# Reading a nanobody interface through its mutants

The target was a DUF3768 domain-containing protein from Alphaproteobacteria, and the sequence used may represent just one domain of it.

Target sequence: MLTLVVTTRDRVRTLNDQLRQQQTGGTIVTTPGVRALGAAAVAATLRAIAAFDDFGAYNDPFDEHEFGSVVIEGQTVWFKVEAYDLDLRWHSPDPADPAVTHRIMTLMLPREY

Starting nanobody: AVQLQASGGGFVQPGGSLRLSCAASGFTFSNNAMGWFRQAPGKEREFVSSILWLLDFTNYADSVKGRFTISRDNSKNTVYLQMNSLRAEDTATYYCAKSGGLRPYSENTYWGQGTQVTVSS

Structure prediction before any mutation:
Amino acid sequence: MLTLVVTTRDRVRTLNDQLRQQQTGGTIVTTPGVRALGAAAVAATLRAIAAFDDFGAYNDPFDEHEFGSVVIEGQTVWFKVEAYDLDLRWHSPDPADPAVTHRIMTLMLPREY
Amino acid sequence: AVQLQASGGGFVQPGGSLRLSCAASGFTFSNNAMGWFRQAPGKEREFVSSILWLLDFTNYADSVKGRFTISRDNSKNTVYLQMNSLRAEDTATYYCAKSGGLRPYSENTYWGQGTQVTVSS
């Protein structure tokens, strides 16, 4: 029986995907521009983000699934997953460890980045 | 290369104010978290304040809350620390810092040269 070897990058990607796809394991925040699109558009954006699979070298050079772009009714929206320490003071000391990480996915308009 | 130039330190009486500035270059300033740390002689470097790049989230050590305000001006690639109601215990070398930024694997904090703040009656 082969044992699956899980790298730190694989663990980070899994945790980022969990937040993106299942909306668990972190906090989802929206910028003022995204909120202004309205609740229905935000819900549609979250569904599109959960289905997003166009990760490649241009947007995901470390294969952690931390950034992407979707289009909802002609409006481009970016998502970005970031790993902070639990107090949101600085980056996480170990982004692969949920016990010391506050993971945040931010939805933003490109002009807000 | 990342460069962080902190300035604005000096001597001030208790209750006084100072404004520190940190000019940044060598990276994309607007999408990086910035912060201030300080170190008094014989003590470990400690967190003072941070400002996250997008969410306008600011955070402060408990000892400086209500007295210090961090801000940033992305057009000038500069982060500031307004320090009011200064106390003797605020005496330290203050360091501007850049987070490892957009890469979760970077555990390196990039440090500027310090600027001395001395609060003495």

Residues are numbered sequentially along each chain, not by an antibody scheme. The target's site combined a strand surface, including Lys80, Glu82, Tyr84 and Met108, with loops carrying Phe62, Glu64, Arg89, Trp90, His91 and Tyr113. At the start, the nanobody's CDR1 met target Tyr113, CDR2 lay across the strands, and CDR3 reached target Phe62 and Glu64. Framework, CDR2 and CDR3 residues gathered around target Arg89 and Trp90.

All structures were computed rather than measured, so every effect on binding is a prediction. Each mutant was built on the incumbent, the best design so far, and compared with it.

## 1. Ser50Tyr

Ser50Tyr was predicted to be severely damaging. In CDR2, the serine had rested against target Trp90 and hydrogen-bonded to the backbone of target Arg89. The mutant could not be placed reliably, so its contacts were unknown, but a phenol ring was probably too large for a position so near the target's main chain.

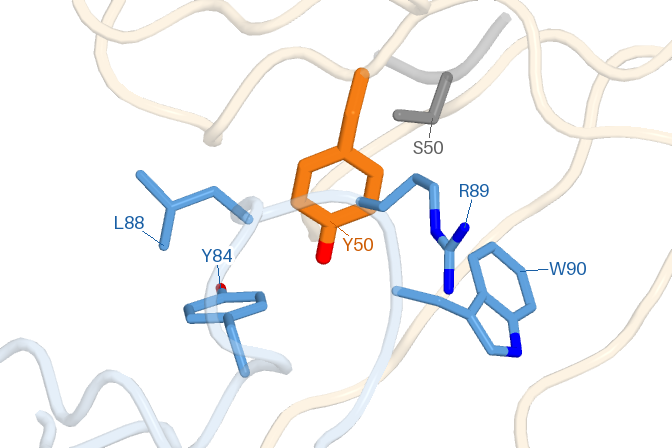
Ser50Tyr near target Tyr84, Leu88, Arg89 and Trp90, with the old side chain gray, the new one orange and target residues blue. Here and below, any dashes link polar atoms that lie close in one sampled model; a bond that most other predictions lack is treated as absent in the text.

## 2. Ser99Asn

Ser99Asn, in CDR3, was predicted to be tolerated, with no gain to justify keeping it. Serine had touched target Trp90 and hydrogen-bonded to target His91, whereas asparagine packed against both rings without that bond. In this background, the added packing may have offset the lost polar contact.

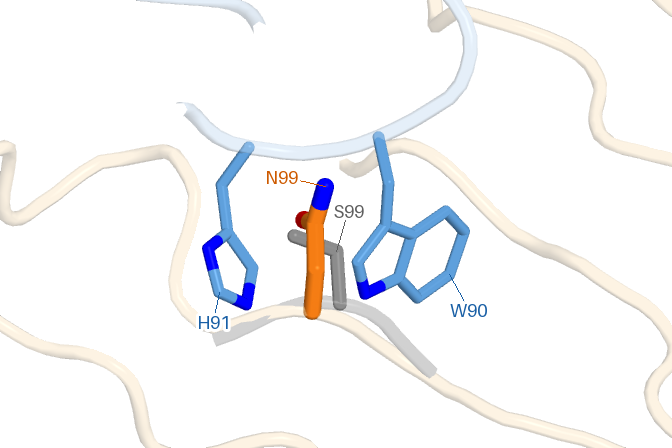
Ser99Asn beside target Trp90 and His91.

## 3. Arg103Met

Arg103Met came out level with the incumbent in the prediction and was not kept. The CDR3 arginine had leaned on target Phe62, while methionine only grazed target Phe62, Glu64 and Glu66. Binder Ser99 also lost its hydrogen bond to target His91, and binder Tyr105 its packing on target Glu64. The contacts did not explain why these losses cost so little.

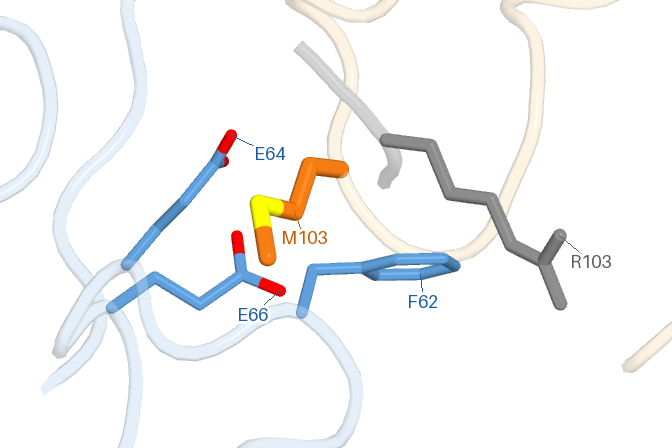
Arg103Met with target Phe62, Glu64 and Glu66.

## 4. Asn31Trp

Asn31Trp was expected to leave affinity about unchanged, so asparagine stayed in CDR1. Tryptophan preserved the packing and hydrogen bonding with target Tyr113, spread over target Phe67, Trp78 and Lys80, and bonded to that lysine through its own backbone. Elsewhere, binder Thr109 gained packing on target Trp90, while binder Tyr105 lost packing on target Glu64. A broader footprint was not enough to improve the prediction.

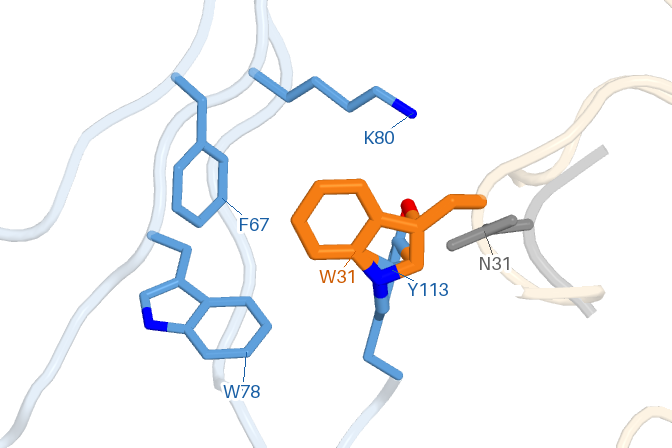
Asn31Trp among target Phe67, Trp78, Lys80 and Tyr113.

## 5. Leu102Asn

Leu102Asn was predicted to bind better and became the incumbent. The CDR3 leucine had made only glancing contact with target Glu66 and Glu82, and asparagine instead settled against target Pro95. A polar amide plausibly suited this acidic neighborhood better than a poorly buried hydrocarbon, although no hydrogen bond from it to the target appeared in this model.

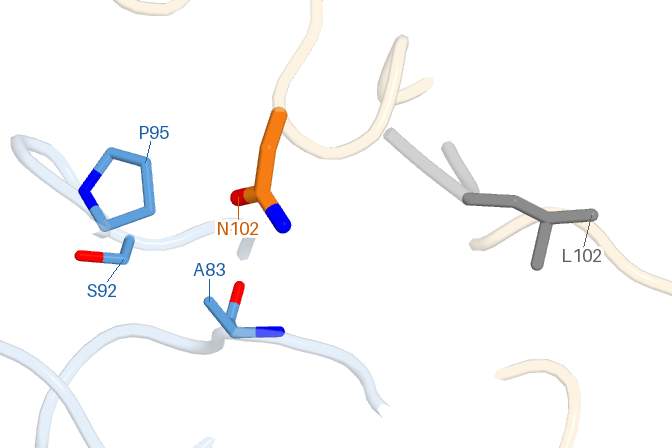
Leu102Asn near target Ala83, Ser92 and Pro95, with the old binder laid onto the new pose.

## 6. Ser50Lys

Ser50Lys underperformed badly in silico and yielded no trustworthy pose. Serine had fitted against target Trp90 while bonding to the backbone of target Arg89. A positive charge beside that arginine may have been unwelcome, but the similar result with neutral tyrosine pointed to size as the shared problem.

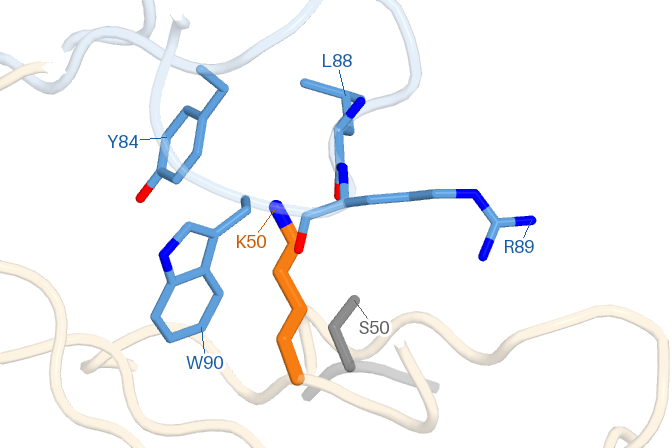
Ser50Lys with target Tyr84, Leu88, Arg89 and Trp90.

## 7. Ser99Gln

With Ser99Gln, predicted binding stayed about the same, and the incumbent stood. Glutamine maintained serine's packing against target Trp90 and His91 but gave up the hydrogen bond to the histidine, while binder Asn102 left target Pro95. This version of CDR3 apparently could adjust to a longer, flexible side chain without profiting from it.

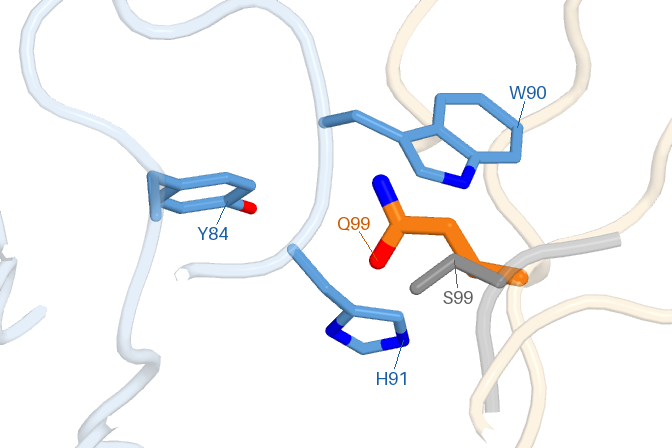
Ser99Gln alongside target Tyr84, Trp90 and His91.

## 8. Asn59Tyr

Asn59Tyr was expected to reduce affinity. The CDR2 asparagine had packed on target Arg89 and hydrogen-bonded to the backbone of target Leu88, whereas tyrosine offered both only packing. Binder Leu55 reached target Val29, but the backbone of binder Tyr60 lost its hydrogen bond to target Arg89. The ring may have disturbed the close fit along this target loop.

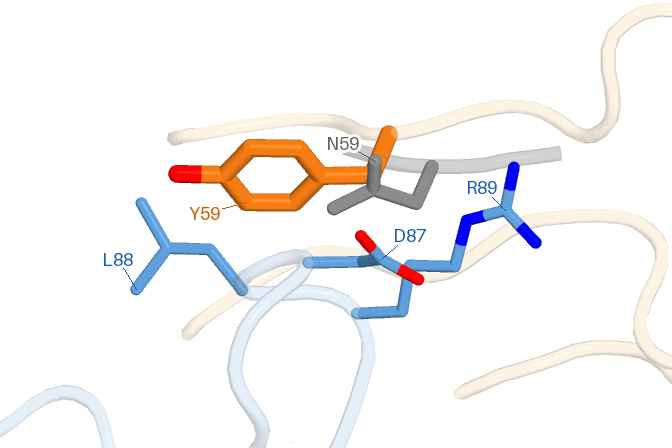
Asn59Tyr next to target Asp87, Leu88 and Arg89.

## 9. Ser99Phe

Ser99Phe came out far behind in the prediction. Serine had nestled against target Trp90 and His91, bonding to the latter, but no dependable complex emerged for comparison. Since asparagine and glutamine had been tolerated, a rigid, nonpolar ring probably demanded more room than this position could provide.

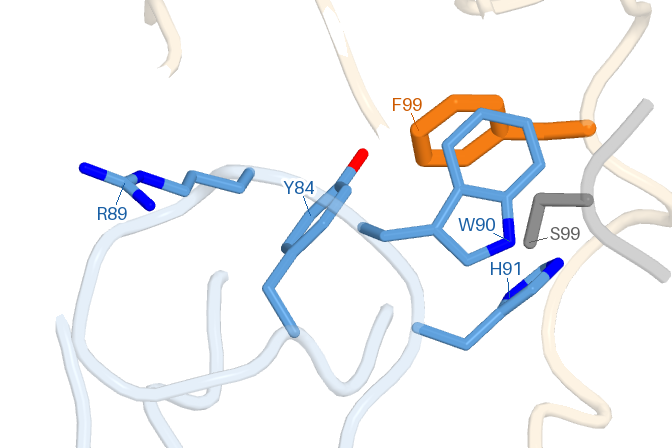
Ser99Phe with target Tyr84, Arg89, Trp90 and His91.

## 10. Asn59Thr/Asn108Ser

The double mutant Asn59Thr/Asn108Ser matched the incumbent in silico and was not carried forward. Threonine still lay against target Arg89 but lacked the hydrogen bond to the backbone of target Leu88. In CDR3, Ser108 reproduced asparagine's packing and hydrogen bond with target His91. Unless the mutations offset each other, this suggested that tyrosine's trouble at position 59 owed more to bulk than to losing asparagine's bond.

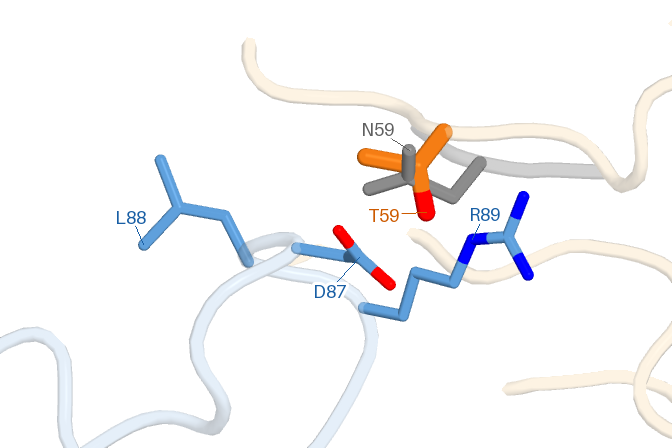
Asn59Thr beside target Asp87, Leu88 and Arg89.

## 11. Gly35Ser/Gly101Ser

Gly35Ser/Gly101Ser was predicted to bind far worse, and its pose was too uncertain to interpret. Gly35 in CDR1 had only brushed target Trp90, as Gly101 in CDR3 had target His91. Glycine can matter by leaving space or permitting unusual backbone angles. Either role might have applied, and the pairing left the responsible mutation unidentified.

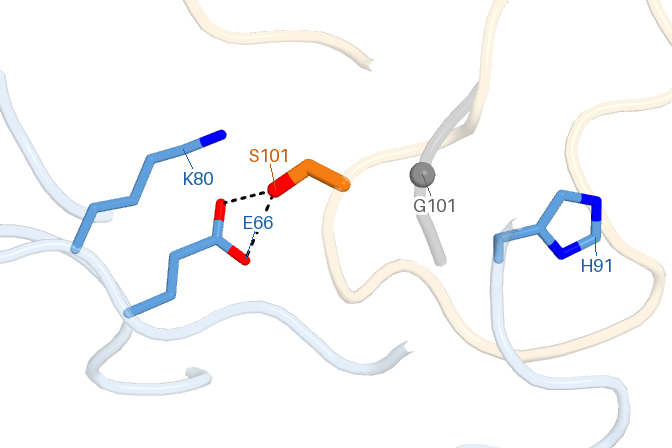
Gly101Ser with target Glu66, Lys80 and His91.

## 12. Trp53Val/Leu55Ile

Trp53Val/Leu55Ile outperformed the incumbent by a wide margin in silico, and both CDR2 mutations were carried forward. Tryptophan had hydrogen-bonded to target Glu82 and covered target Glu82, Met108 and Tyr113, yet valine made no persistent contact. Position 55 went the other way: leucine had lacked a stable partner, while isoleucine packed against target Val29, Ile104 and Thr106.

CDR1's contacts shifted too. Binder Thr28 and Ser30 took over from Asn31 in packing against target Tyr113, and the backbone of binder Asn32 bonded to target Glu82. Removing the indole may have let the loops reseat while isoleucine found a largely nonpolar patch, but neither mutation was tested alone.

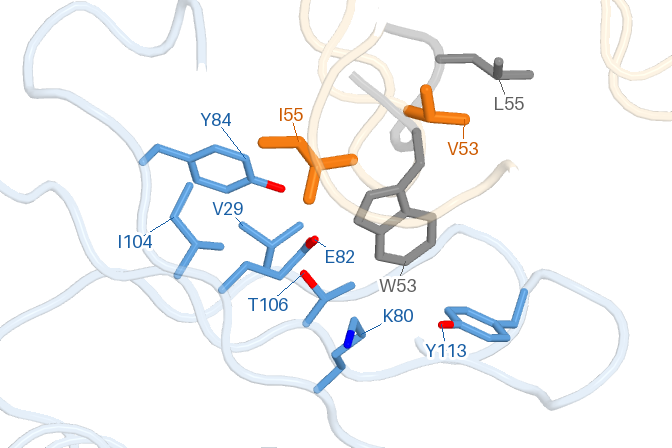
Trp53Val/Leu55Ile with target Val29, Lys80, Glu82, Tyr84, Ile104, Thr106 and Tyr113.

## 13. Pro104Ser

Pro104Ser was predicted to be advantageous and joined the incumbent. The CDR3 proline had no lasting contact with the target, whereas serine hydrogen-bonded to the backbone of target Ser92. Binder Asn102 gained packing and a hydrogen bond with target Glu66, and binder Leu54 met target Glu82, although binder Asn32 released target Glu82, Tyr84 and His91. Serine can donate hydrogen bonds and frees the backbone from proline's ring, and either property could have helped.

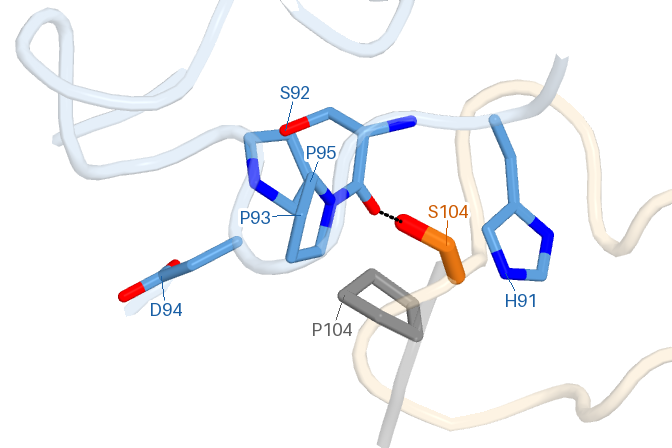
Pro104Ser along the target loop from His91 to Pro95.

## 14. Ala97Pro/Tyr105Phe

Together, Ala97Pro/Tyr105Phe were expected to reduce affinity sharply. In CDR3, tyrosine had packed against target Thr8, Glu64 and Pro95 and hydrogen-bonded to the glutamate. Phenylalanine, lacking the hydroxyl, lay against target Phe62 instead. Proline retained alanine's contact with target Trp90, but binder Ser99 lost its own, and binder Thr28 and Asn31 lost contacts with target Tyr113. New packing elsewhere did not compensate. The missing hydroxyl, a backbone strained by proline, or both could have been responsible.

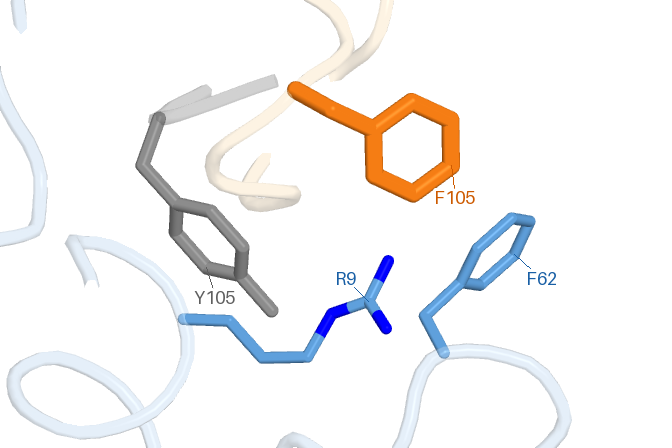
Tyr105Phe near target Arg9 and Phe62, with the old binder superimposed on the new pose.

## 15. Leu54Tyr

For Leu54Tyr, the prediction was much worse binding. The CDR2 leucine had sat among target Lys80, Glu82, Met108 and Tyr113, of which tyrosine reached only the last. Binder Thr28, Ser30 and Asn31 lost their contacts with target Tyr113, while binder Phe29 picked up target Pro61 and Phe67. The longer, flat side chain probably fitted leucine's niche poorly and displaced CDR1.

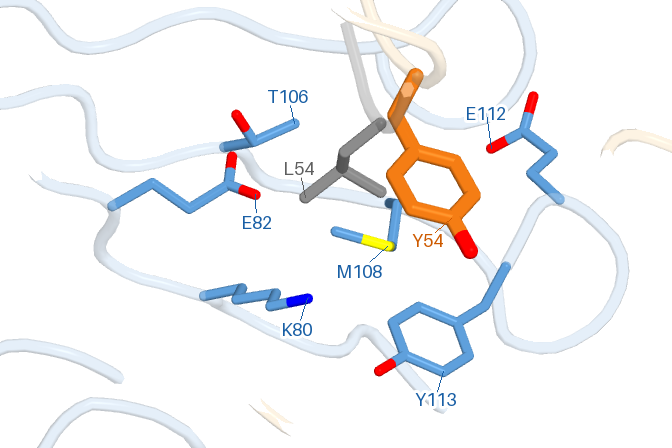
Leu54Tyr among target Lys80, Glu82, Thr106, Met108, Glu112 and Tyr113.

## 16. Ala97Leu

Ala97Leu was predicted to be highly damaging. Both side chains touched target Trp90, and framework Phe47 now did too. Farther along CDR3, however, Ser99 came away from target His91, and Asn102 lost its packing on target Glu66 and its bond to the backbone of target Val81. Extra bulk at the loop's base may have shifted the residues beyond it.

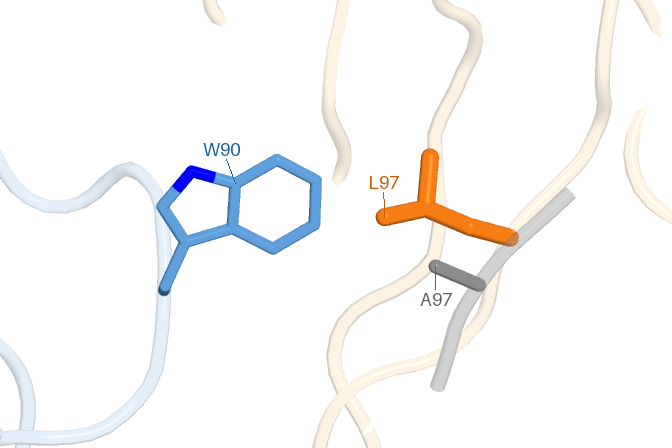
Ala97Leu beside target Trp90.

## 17. Ile55Leu/Asn102Leu

Ile55Leu/Asn102Leu, which restored two starting residues, came out behind in the prediction. By now Asn102 packed on target Glu66 and Glu82 and hydrogen-bonded to target Glu66 and the backbone of target Val81 and Ala83. Leucine's side chain could form no such bonds and merely skimmed target Phe62.

At position 55, isoleucine's contact with target Ile104 and Thr106 had become faint, while leucine packed on target Tyr84 and Ile104. CDR1 also lost contacts with target Tyr113. Mutant 5 made position 102 the likelier cause, though this pair could not settle it.

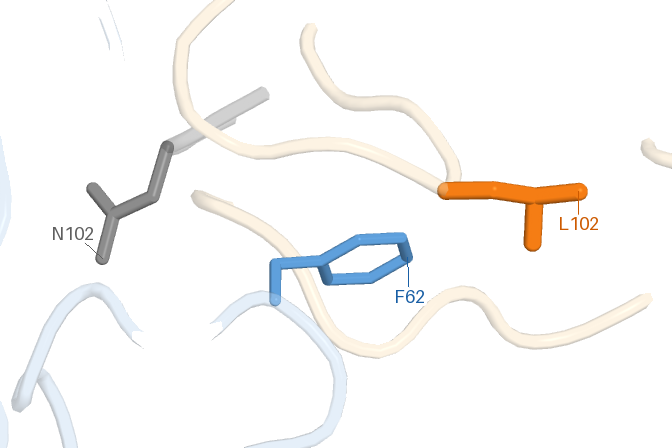
Asn102Leu near target Phe62, with the old binder overlaid on the new pose.

## 18. Ser99Asn

Ser99Asn, tried again on the current incumbent, underperformed severely in silico. Like serine, asparagine packed against target Trp90 and His91, but binder Arg103 lost its salt bridge to target Glu66, and binder Ser104 its bond to the backbone of target Ser92. Neither interaction had existed when the same mutation was tolerated in mutant 2. The more closely engaged CDR3 seemingly had less freedom to absorb a larger residue.

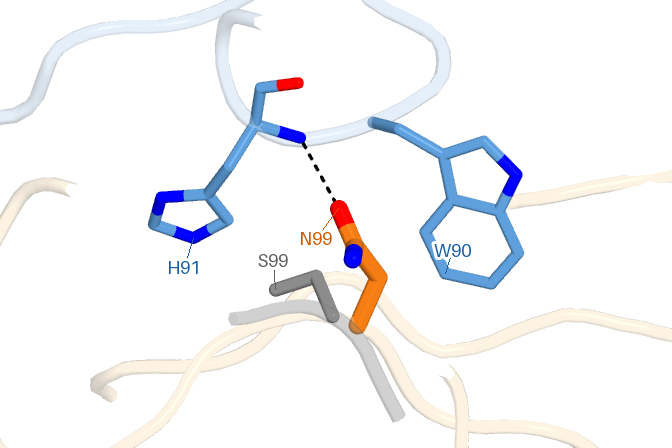
Ser99Asn with target Trp90 and His91.

## 19. Arg103Val

Arg103Val was predicted to bind worse. Valine preserved the contact with target Phe62 but could not replace arginine's salt bridges to target Glu64 and Glu66. CDR1 also lost contacts with target Tyr113, as Asn31 turned to target Glu82, Ala83 and Tyr84. Methionine had been tolerated when arginine formed no such bridges, suggesting that the charge mattered once the loop brought it to the glutamates.

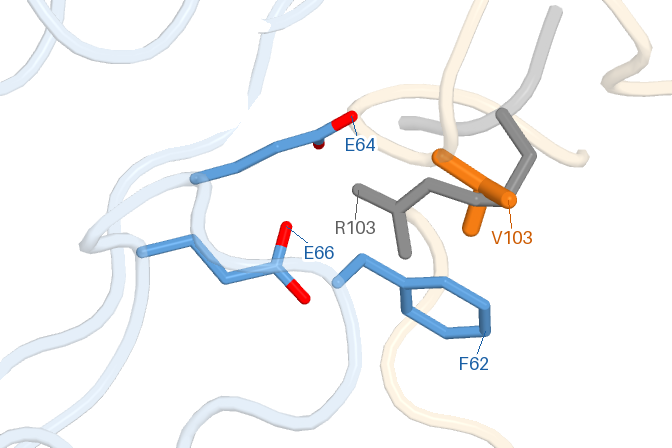
Arg103Val alongside target Phe62, Glu64 and Glu66.

## What this target wants from a binder

The best design overall was mutant 13, carrying Trp53Val/Leu55Ile/Leu102Asn/Pro104Ser. It was predicted to bind far better than the starting nanobody, and its interface was modeled with confidence.

Final nanobody: AVQLQASGGGFVQPGGSLRLSCAASGFTFSNNAMGWFRQAPGKEREFVSSILVLIDFTNYADSVKGRFTISRDNSKNTVYLQMNSLRAEDTATYYCAKSGGNRSYSENTYWGQGTQVTVSS

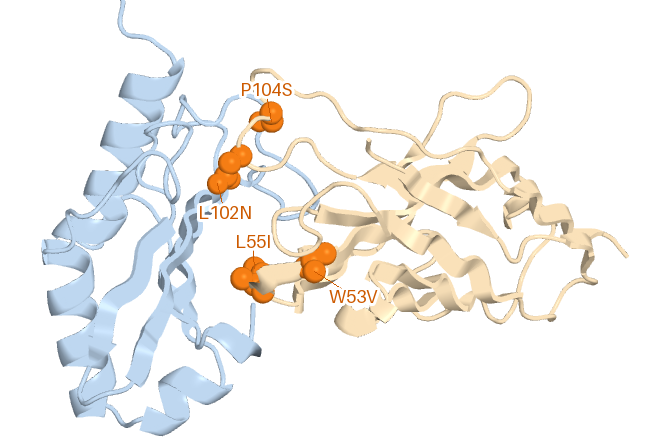
The final complex, with the target pale blue, the binder pale orange and side chains that differ from the start as orange spheres.

Around target Arg89 and Trp90, the predictions favored small binder residues, namely Ser50, Ala97 and Ser99, accompanied by framework Phe37 and Phe47 and a compact polar residue at position 59. Near target Glu64 and Glu66 they favored a polar CDR3, with an amide at 102, a positive charge at 103 and serine at 104 to reach the backbone of target Ser92. Binder Tyr105 also bonded to target Glu64, though its contribution was never isolated.

Over the target's strands, the preferred CDR2 was aliphatic, with Leu54 supplying close packing between the jointly introduced Val53 and Ile55. Binder Thr28, Ser30 and Asn31 held target Tyr113, an arrangement lost in several mutants predicted to bind worse.

The predictions argued against bulk at binder positions 50, 97 and 99, tyrosine at 54 or 59, nonpolar replacements at 102 or 103 in the final loop, and changing Gly35 and Gly101 together to serine. They also favored rechecking a tolerated mutation whenever its neighbors have changed, because the same side chain can be harmless in one version of a loop and costly in another.